# Nanobody variants against a DUF6894 domain-containing protein

The target was a DUF6894 domain-containing protein from Alphaproteobacteria.

Target sequence: MPRYFLDFSDAKGKIVDREGIDLADRSAARAEVNTTLSELARDLPPDEDRMMLVARVRDEAGGVLMIATLSLVVEWTT

Starting nanobody, numbered sequentially along the chain: EVQLVESGGGLVQPGGSLRLSCAASGFPIPEIQMSWVRQAPGKGLEWIGRINHFGKTKYNPSLQSLVTISRDNSKNTLYLQMNSLRAEDTATYYCARRGPGSTELAYWGQGTTVTVSS

This is the structural model for those sequences.
């Protein structure tokens, strides 16, 4: 199984994955990122008007395969 | 291979405190959201709380004042601290995680039993 390194960041900091995870392929890595970003978004304060989460997927050679961003921007019109 | 092993359960008096451990193997604890769940005798599963990649926790509101989730990444171990225990906290306690790309808890430990009794 290929090994992927999944780094996650928000406005306050980042977690660098030094150990990695074995996943079947790039599509599996994307699905894991999708699931993790959704979980992290649920843990953010519910009253923030701006939030951004970034995931970076690296392979064993150190190359960045994918960058995924999940963001919310709230503009009050009243 | 993913394995989770809970420990630290036992008999404790009402008002007492207990810390449960969940030793993980096959993955590093901060890689995925980890959950604690319990099941009282004859009851369904009750979610206790979770800790995410960044170490942020969320708890079942009914238990929030009684429990604290923490982890020690150097020991690859998840903890559940329980305080002010009551007879109703008698249950089997499990740590659990999702499978990759799934929203369902797929990997469970065998559980550790906590009995609160005088």
């Amino acid at each position: 199984m290929p090994r992927y390194f999944l780094d996650f960041s928000d406005a306050k900091g980042k977690i660098v994955d030094r150990e990695g995870i074995d996943l079947a392929d790039r599509s599996a890595a994307r699905a894991e990122v999708n699931t993790t970003l959704s979980e992290l978004a649920r843990d953010l304060p519910p009253d923030e008007d701006r939030m951004m989460l970034v995931a970076r997927v690296r392979d064993e050679a150190g190359g960045v395969l994918m960058i995924a961003t999940l963001s919310l921007v709230v503009e009050w019109t009243t | 291979e993913v394995q989770l092993v809970e420990s630290g359960g036992g008999l404790v008096q009402p008002g007492g405190s207990l810390r449960l451990s969940c030793a993980a193997s096959g993955f590093p604890i901060p890689e995925i959201q980890m959950s604690w769940v319990r099941q009282a005798p004859g009851k369904g599963l009750e979610w206790i709380g979770r800790i995410n990649h960044f170490g942020k926790t969320k708890y079942n509101p009914s238990l929030q004042s009684l429990v604290t989730i923490s982890r020690d990444n150097s020991k690859n171990t998840l903890y559940l601290q329980m305080n002010s225990l009551r007879a109703e906290d008698t249950a089997t306690y499990y740590c659990a995680r999702r499978g990759p790309g799934s929203t369902e808890l797929a990997y469970w430990g065998q559980g550790t039993t906590v009995t609160v009794s005088s």

Nothing was measured at the bench; all structures and effects on binding were computed predictions.

## 1. R98K

With R98K in CDR3, the binder was predicted to hold the target less firmly than the starting design, which served as the first reference. Neither sequence could be placed reliably on the target, so contacts could not explain why lysine did worse despite keeping the positive charge. R98 was retained.

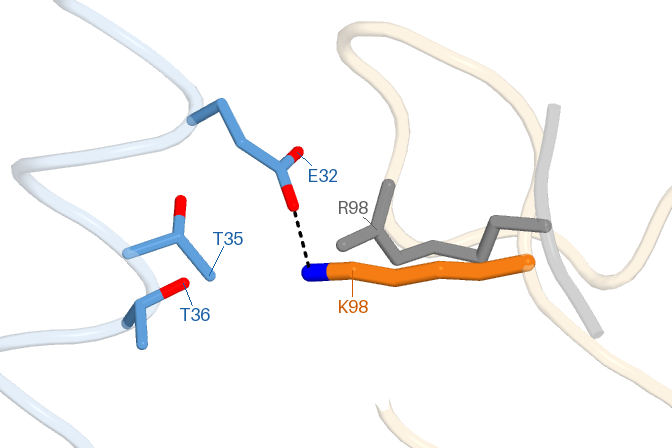
R98K near target E32, T35 and T36, with the old binder laid onto the new pose (old side chain gray, new one orange, target residues blue). These views use one predicted model apiece and draw its polar contacts as dashes; a bond that most other predictions lack is treated as absent in the text.

## 2. P28I+F54Y+R98Q

When P28I+F54Y+R98Q was modeled, the complex was destabilized. The mutant replaced a rigid proline in CDR1, added a hydroxyl to an aromatic ring in CDR2 and removed a positive charge from CDR3. Its binding mode was as uncertain as that of the reference, and no single mutation could be blamed. None was kept.

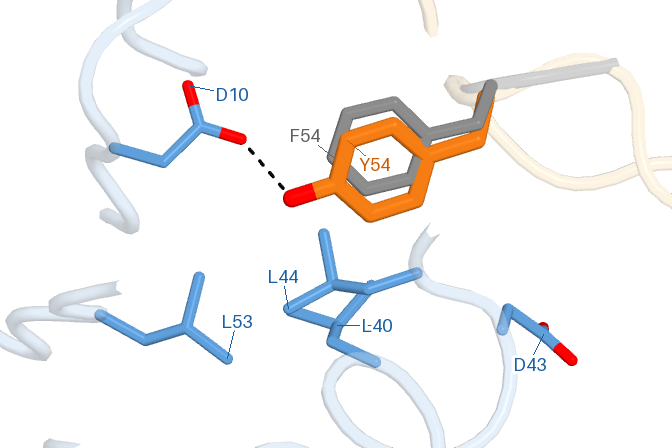
F54Y with target D10, L40, D43, L44 and L53, the old binder superposed on the new pose.

## 3. H53L

The binder with H53L was predicted to outbind the reference. A well-defined complex now appeared, in which L53 of CDR2 rested against target F8, on a strand, and target T36, on a helix. Leucine probably suited the phenyl ring and threonine methyl group better than the polar histidine had. This mutant became the reference.

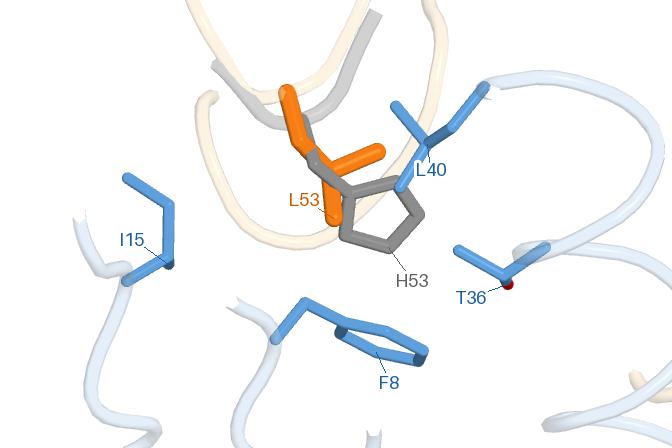
H53L among target F8, I15, T36 and L40.

## 4. P28S+N52Y+G101Y

The predicted effect of P28S+N52Y+G101Y on affinity was strongly detrimental. In the reference, binder P28 lay against target E19, binder N52 touched target L40 and hydrogen-bonded to target D43, and the backbone of binder G101 hydrogen-bonded to target E32. The mutant had no dependable placement. Tyrosines may have crowded the places that small residues filled in CDR2 and CDR3, but the mutations were not separated. The reference stood.

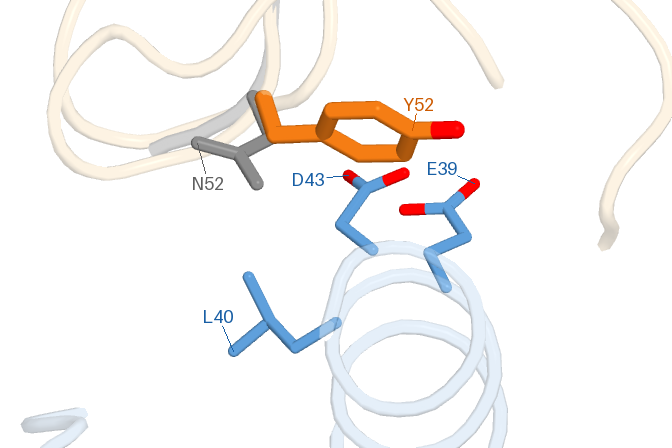
N52Y beside target E39, L40 and D43, with the mutant laid onto the earlier pose.

## 5. L53M+R98N+S102L

Once L53M+R98N+S102L was in the sequence, affinity was expected to be much lower. Binder R98 had formed salt bridges with target E32 and E39, leaned on T35 and E39, and hydrogen-bonded to T36. A short, neutral asparagine was unlikely to replace that network along the helix. However, binder L53 (against target F8 and T36) and S102 (grazing target T35) changed too, so the loss of a defined complex could not be assigned to one position. The set was dropped.

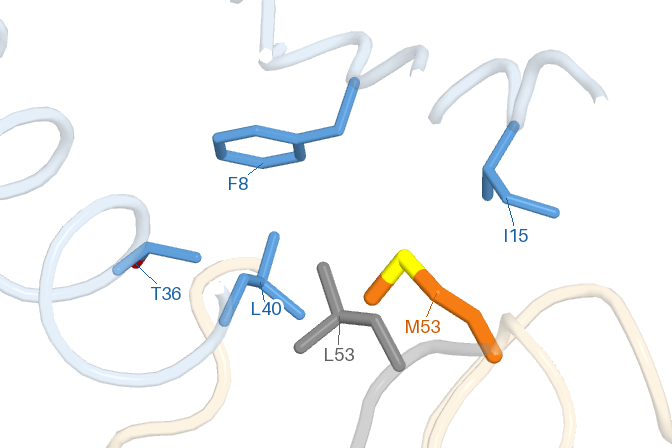
L53M surrounded by target F8, I15, T36 and L40.

## 6. N52I+R98Y+G101T

Carrying N52I+R98Y+G101T, the binder was predicted to bind far worse than the reference, and the mutant was discarded. No credible arrangement of the complex emerged. Each mutation put a polar interaction at risk: isoleucine lacked the amide with which to bond to target D43, tyrosine had no charge for target E32 and E39, and threonine could restrict the CDR3 backbone that met E32. Their separate costs remained unknown.

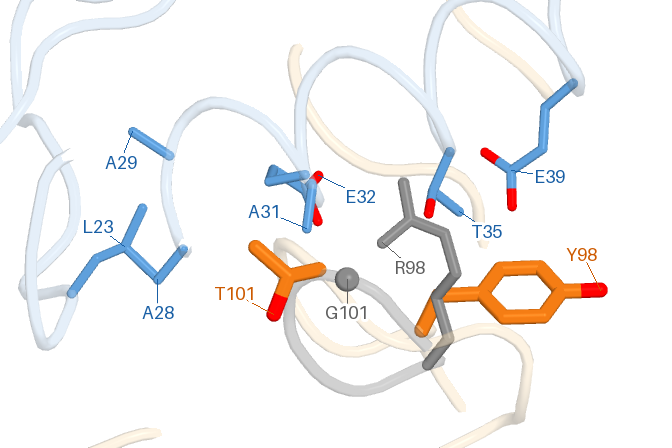
R98Y and G101T with target L23, A28, A29, A31, E32, T35 and E39, the mutant superposed on the earlier pose.

## 7. K56R

With K56R, the modeled binder held the target more firmly. K56 in CDR2 had sat near target K12, another positive charge, whereas R56 settled against target D43 and L44. Binder R50 also gained contact with target R42, although binder N52 lost its hydrogen bond to D43. Since the charge was conserved, the benefit probably came from where arginine's longer, flat-ended side chain could sit. K56R joined H53L in the reference.

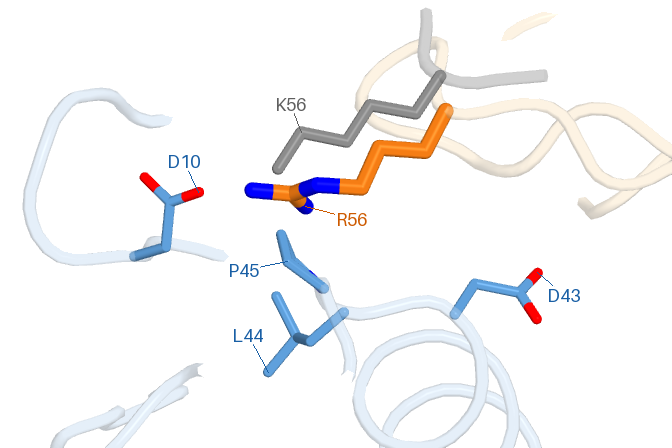
K56R near target D10, D43, L44 and P45.

## 8. E31Y+N52D+G99R

Modeling E31Y+N52D+G99R gave a less stable complex. Binder E31 had been close to the acidic target residues D17 and E19; Y31 instead lay along target I15, V16 and D17 and hydrogen-bonded to the backbone of V16 and R18. Binder D52 kept the contact with target L40. In CDR3, R99 found no lasting partner where glycine had brushed target E32, and neighboring P100 lost target L23. That disturbance, or the new charge at position 52, may have outweighed the added CDR1 contacts. The reference was unchanged.

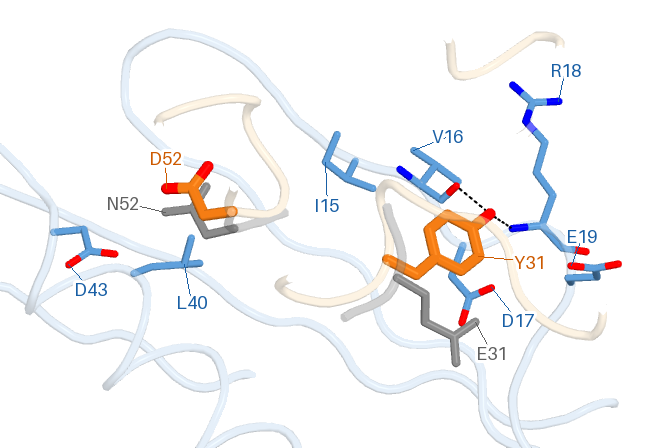
E31Y and N52D with target I15, V16, D17, R18, E19, L40 and D43.

## 9. S102L

The binder with S102L fell far short of the reference in predicted binding. S102 in CDR3 had only skimmed target T35, yet leucine left the complex without a reliable geometry. So light a contact did not explain the loss, though the loop may need a small or polar residue there. S102L alone could thus have been enough to spoil mutant 5. Serine stayed.

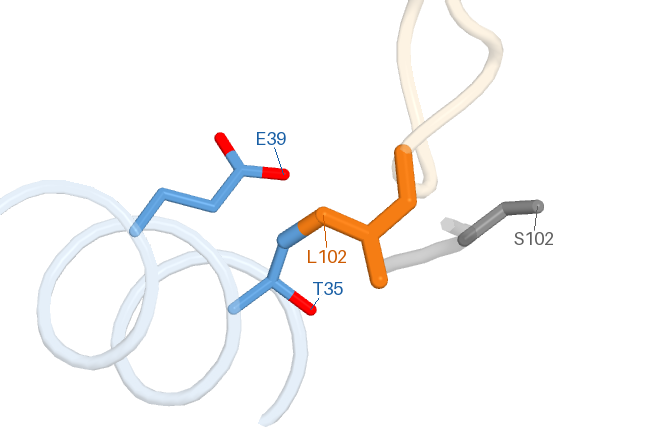
S102L next to target T35 and E39.

## 10. G26R

The computed effect of G26R on affinity was detrimental. G26 in CDR1 had no persistent target contact, and arginine made only a glancing one with target E19. Binder P28 meanwhile came away from E19, while binder L53 gained target L40. The added charge found no salt bridge, perhaps leaving too little to offset the lost CDR1 packing. This mutant did not replace the reference.

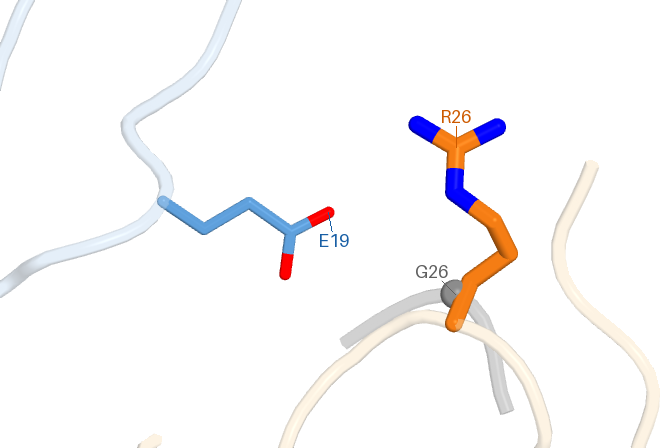
G26R and target E19, with the old binder laid onto the new pose.

## 11. N52H

Once N52H was introduced, predicted affinity fell sharply. N52 in CDR2 had rested on target L40, and with histidine the binder could no longer be placed with confidence. The ring may have been too bulky beside the target helix. The earlier mutants containing tyrosine, isoleucine or aspartate here were consistent with a need for a small, neutral, polar residue, although each carried other mutations. N52 was kept.

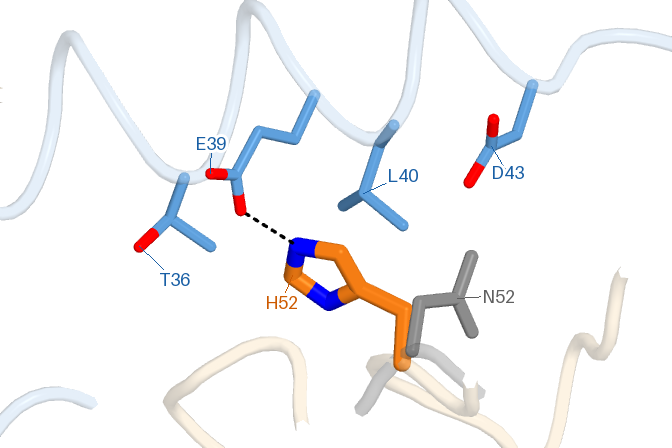
N52H beside target T36, E39, L40 and D43.

## 12. G26R+P28S+E31T

Carrying G26R+P28S+E31T, the binder was predicted to bind better than the reference. This time R26 formed a salt bridge with target D22 and a backbone hydrogen bond to target R3, despite their like charges. S28 exchanged proline's packing on target E19 for hydrogen bonds to target D17 and the E19 backbone. T31 sat against D17, removing a negative charge from beside this acidic loop.

Elsewhere, binder P30 gained target I15, binder L53 gained target L40, and binder N52 recovered its hydrogen bond to target D43. Binder Q33 and R50 drew away from target E39 and R42, respectively. Because G26R alone had been unfavorable, its effect appeared to depend on its CDR1 neighbors, but no mutation could be credited individually. All three entered the reference.

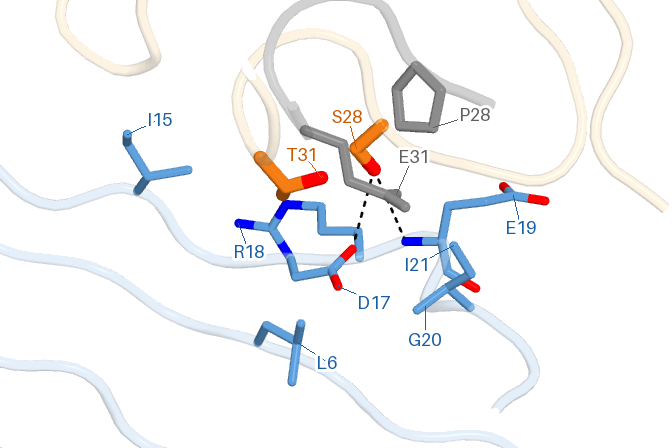
E31T and P28S with target L6, I15, D17, R18, E19, G20 and I21.

## 13. L53E

With L53E, the binder was expected to hold the target much less firmly. L53 had nestled among target F8, I15, T36 and L40. Glutamate kept only T36 and L40 and came close to target E39. A carboxylate in a largely nonpolar patch would be costly to strip of water, and the nearby acid probably added repulsion. Leucine was retained.

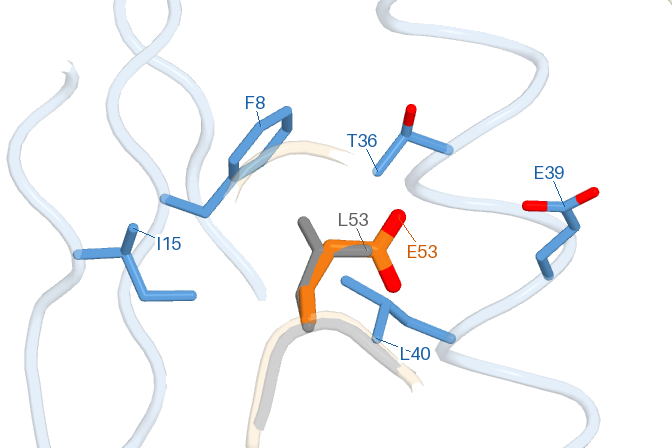
L53E among target F8, I15, T36, E39 and L40.

## 14. R50I

When R50I was modeled, the complex was greatly destabilized. R50 in CDR2 had formed a salt bridge with target D43, whereas isoleucine made no sustained contact with the target. As a single mutation, it suggested that arginine's charge and reach mattered even though other CDR2 residues also engaged D43. The reference kept R50.

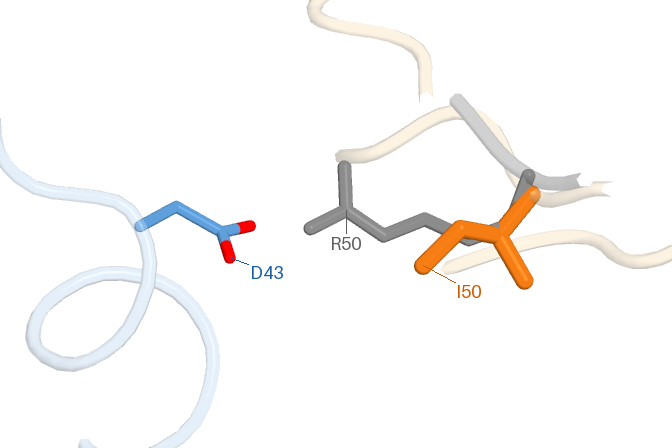
R50I and target D43.

## 15. L53P

The binder with L53P roughly matched the reference in predicted binding. Proline retained target L40 but gave up leucine's contacts with target F8, I15 and T36, so the contacts did not explain the tie. Taken with the histidine and glutamate results, it suggested that nonpolar character mattered more here than the extent of packing. With no clear gain, L53 stayed.

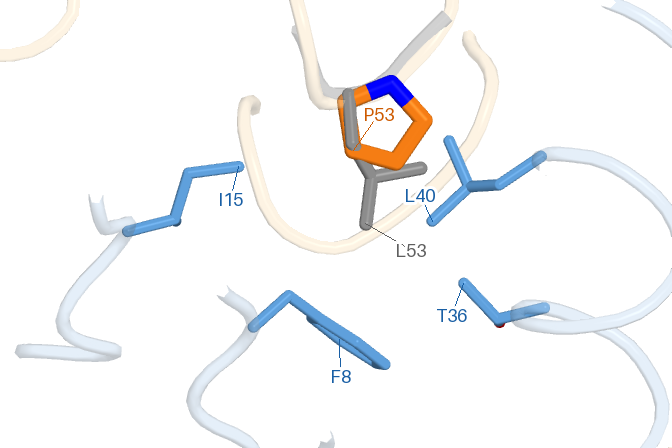
L53P with target F8, I15, T36 and L40.

## 16. F27Y+I32H+F54N

The expected effect of F27Y+I32H+F54N on affinity was severely detrimental. Binder F54 had covered target F8, S9, D10, I15 and L40, but asparagine reached only L40. Binder positions 27 and 32 touched the target lightly both before and after. Binder P30 and L53 lost target I15 and binder N52 lost target L40, while binder R26 gained packing against target R3 and binder T31 against target F8 and I15. Losing the ring at position 54 was a plausible cause, though it was not isolated. The set was rejected.

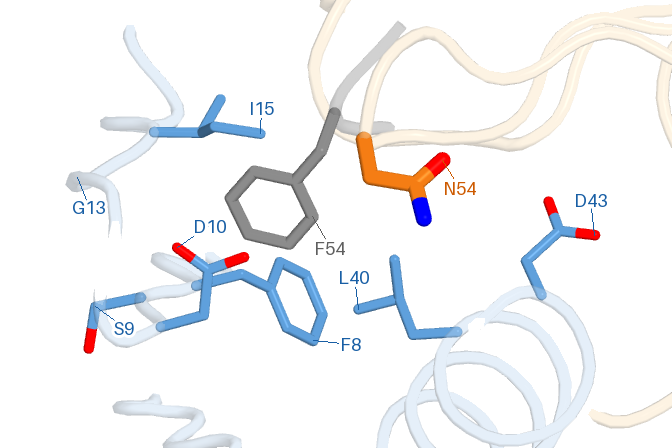
F54N with target F8, S9, D10, G13, I15, L40 and D43.

## 17. F27P+S28E+N52D

Once F27P+S28E+N52D was in place, computed affinity was far lower. Binder P27 rested on target E19, which phenylalanine had only grazed, but E28 lost serine's hydrogen bonds to target D17 and the E19 backbone. Binder D52 still touched target L40, yet faced target D43 with a like charge instead of a hydrogen bond.

Binder Q33 gained contacts with target E39 and R42, and binder R50 approached the similarly charged R42. The backbone bond from binder R26 to target R3 disappeared, as did the packing of binder P30 and L53 against target I15 and T36, respectively. Adding acids beside acidic target residues probably contributed to the decline. None of these mutations was kept.

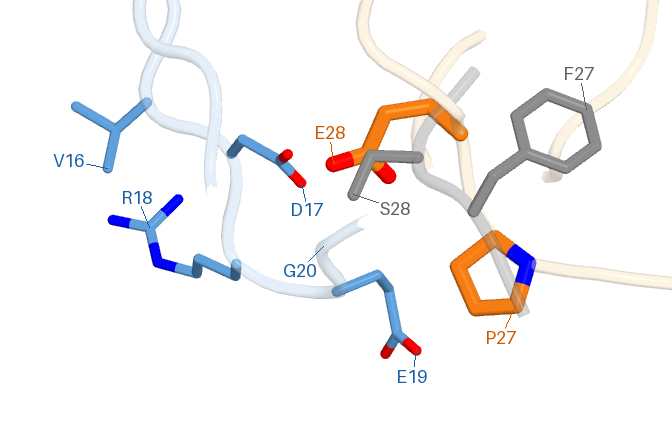
S28E and F27P along target V16, D17, R18, E19 and G20.

## The best design and what the target wanted

Mutant 12 was the best design overall. It carried G26R+P28S+E31T+H53L+K56R, had a confidently modeled interface and was predicted to bind far better than the start.

Final sequence: EVQLVESGGGLVQPGGSLRLSCAASRFSIPTIQMSWVRQAPGKGLEWIGRINLFGRTKYNPSLQSLVTISRDNSKNTLYLQMNSLRAEDTATYYCARRGPGSTELAYWGQGTTVTVSS

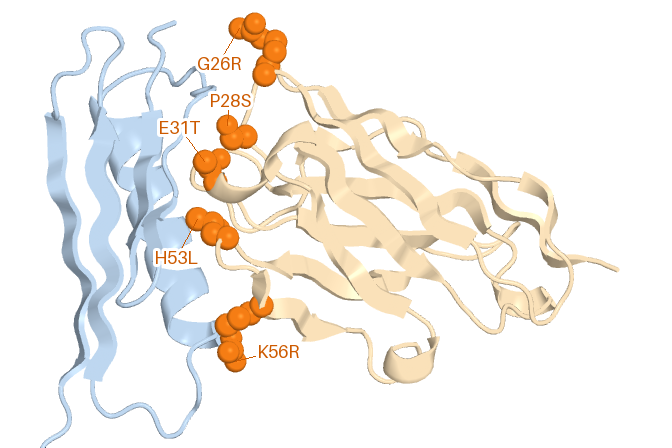
The whole final complex, with the target pale blue, the binder pale orange and the side chains that differ from the start as orange spheres.

The predictions favored a nonpolar center flanked by partners for the target's acidic residues. In CDR2, L53 and the aromatic F54 covered target F8, I15 and L40, with proline tolerated at position 53. Target D43 took salt bridges from binder R50 and K58, a hydrogen bond from binder N52 and another, to its backbone, from binder R56.

In CDR3, the favored arrangement had R98 bridging target E32 and E39, P100 against target L23, the G101 backbone bonded to E32, and serine at position 102. In CDR1, the small polar S28 and T31 met the target's D17–E19 loop, P30 lay against target I15, and R26 paired with target D22, though only alongside the other CDR1 mutations.

Single mutations argued against histidine or glutamate at binder position 53, isoleucine at 50, histidine at 52, lysine at 98 and leucine at 102. Less directly, the predictions for combined mutants disfavored acids at positions 28 and 52, larger residues at 99 and 101, and removal of the ring at 54.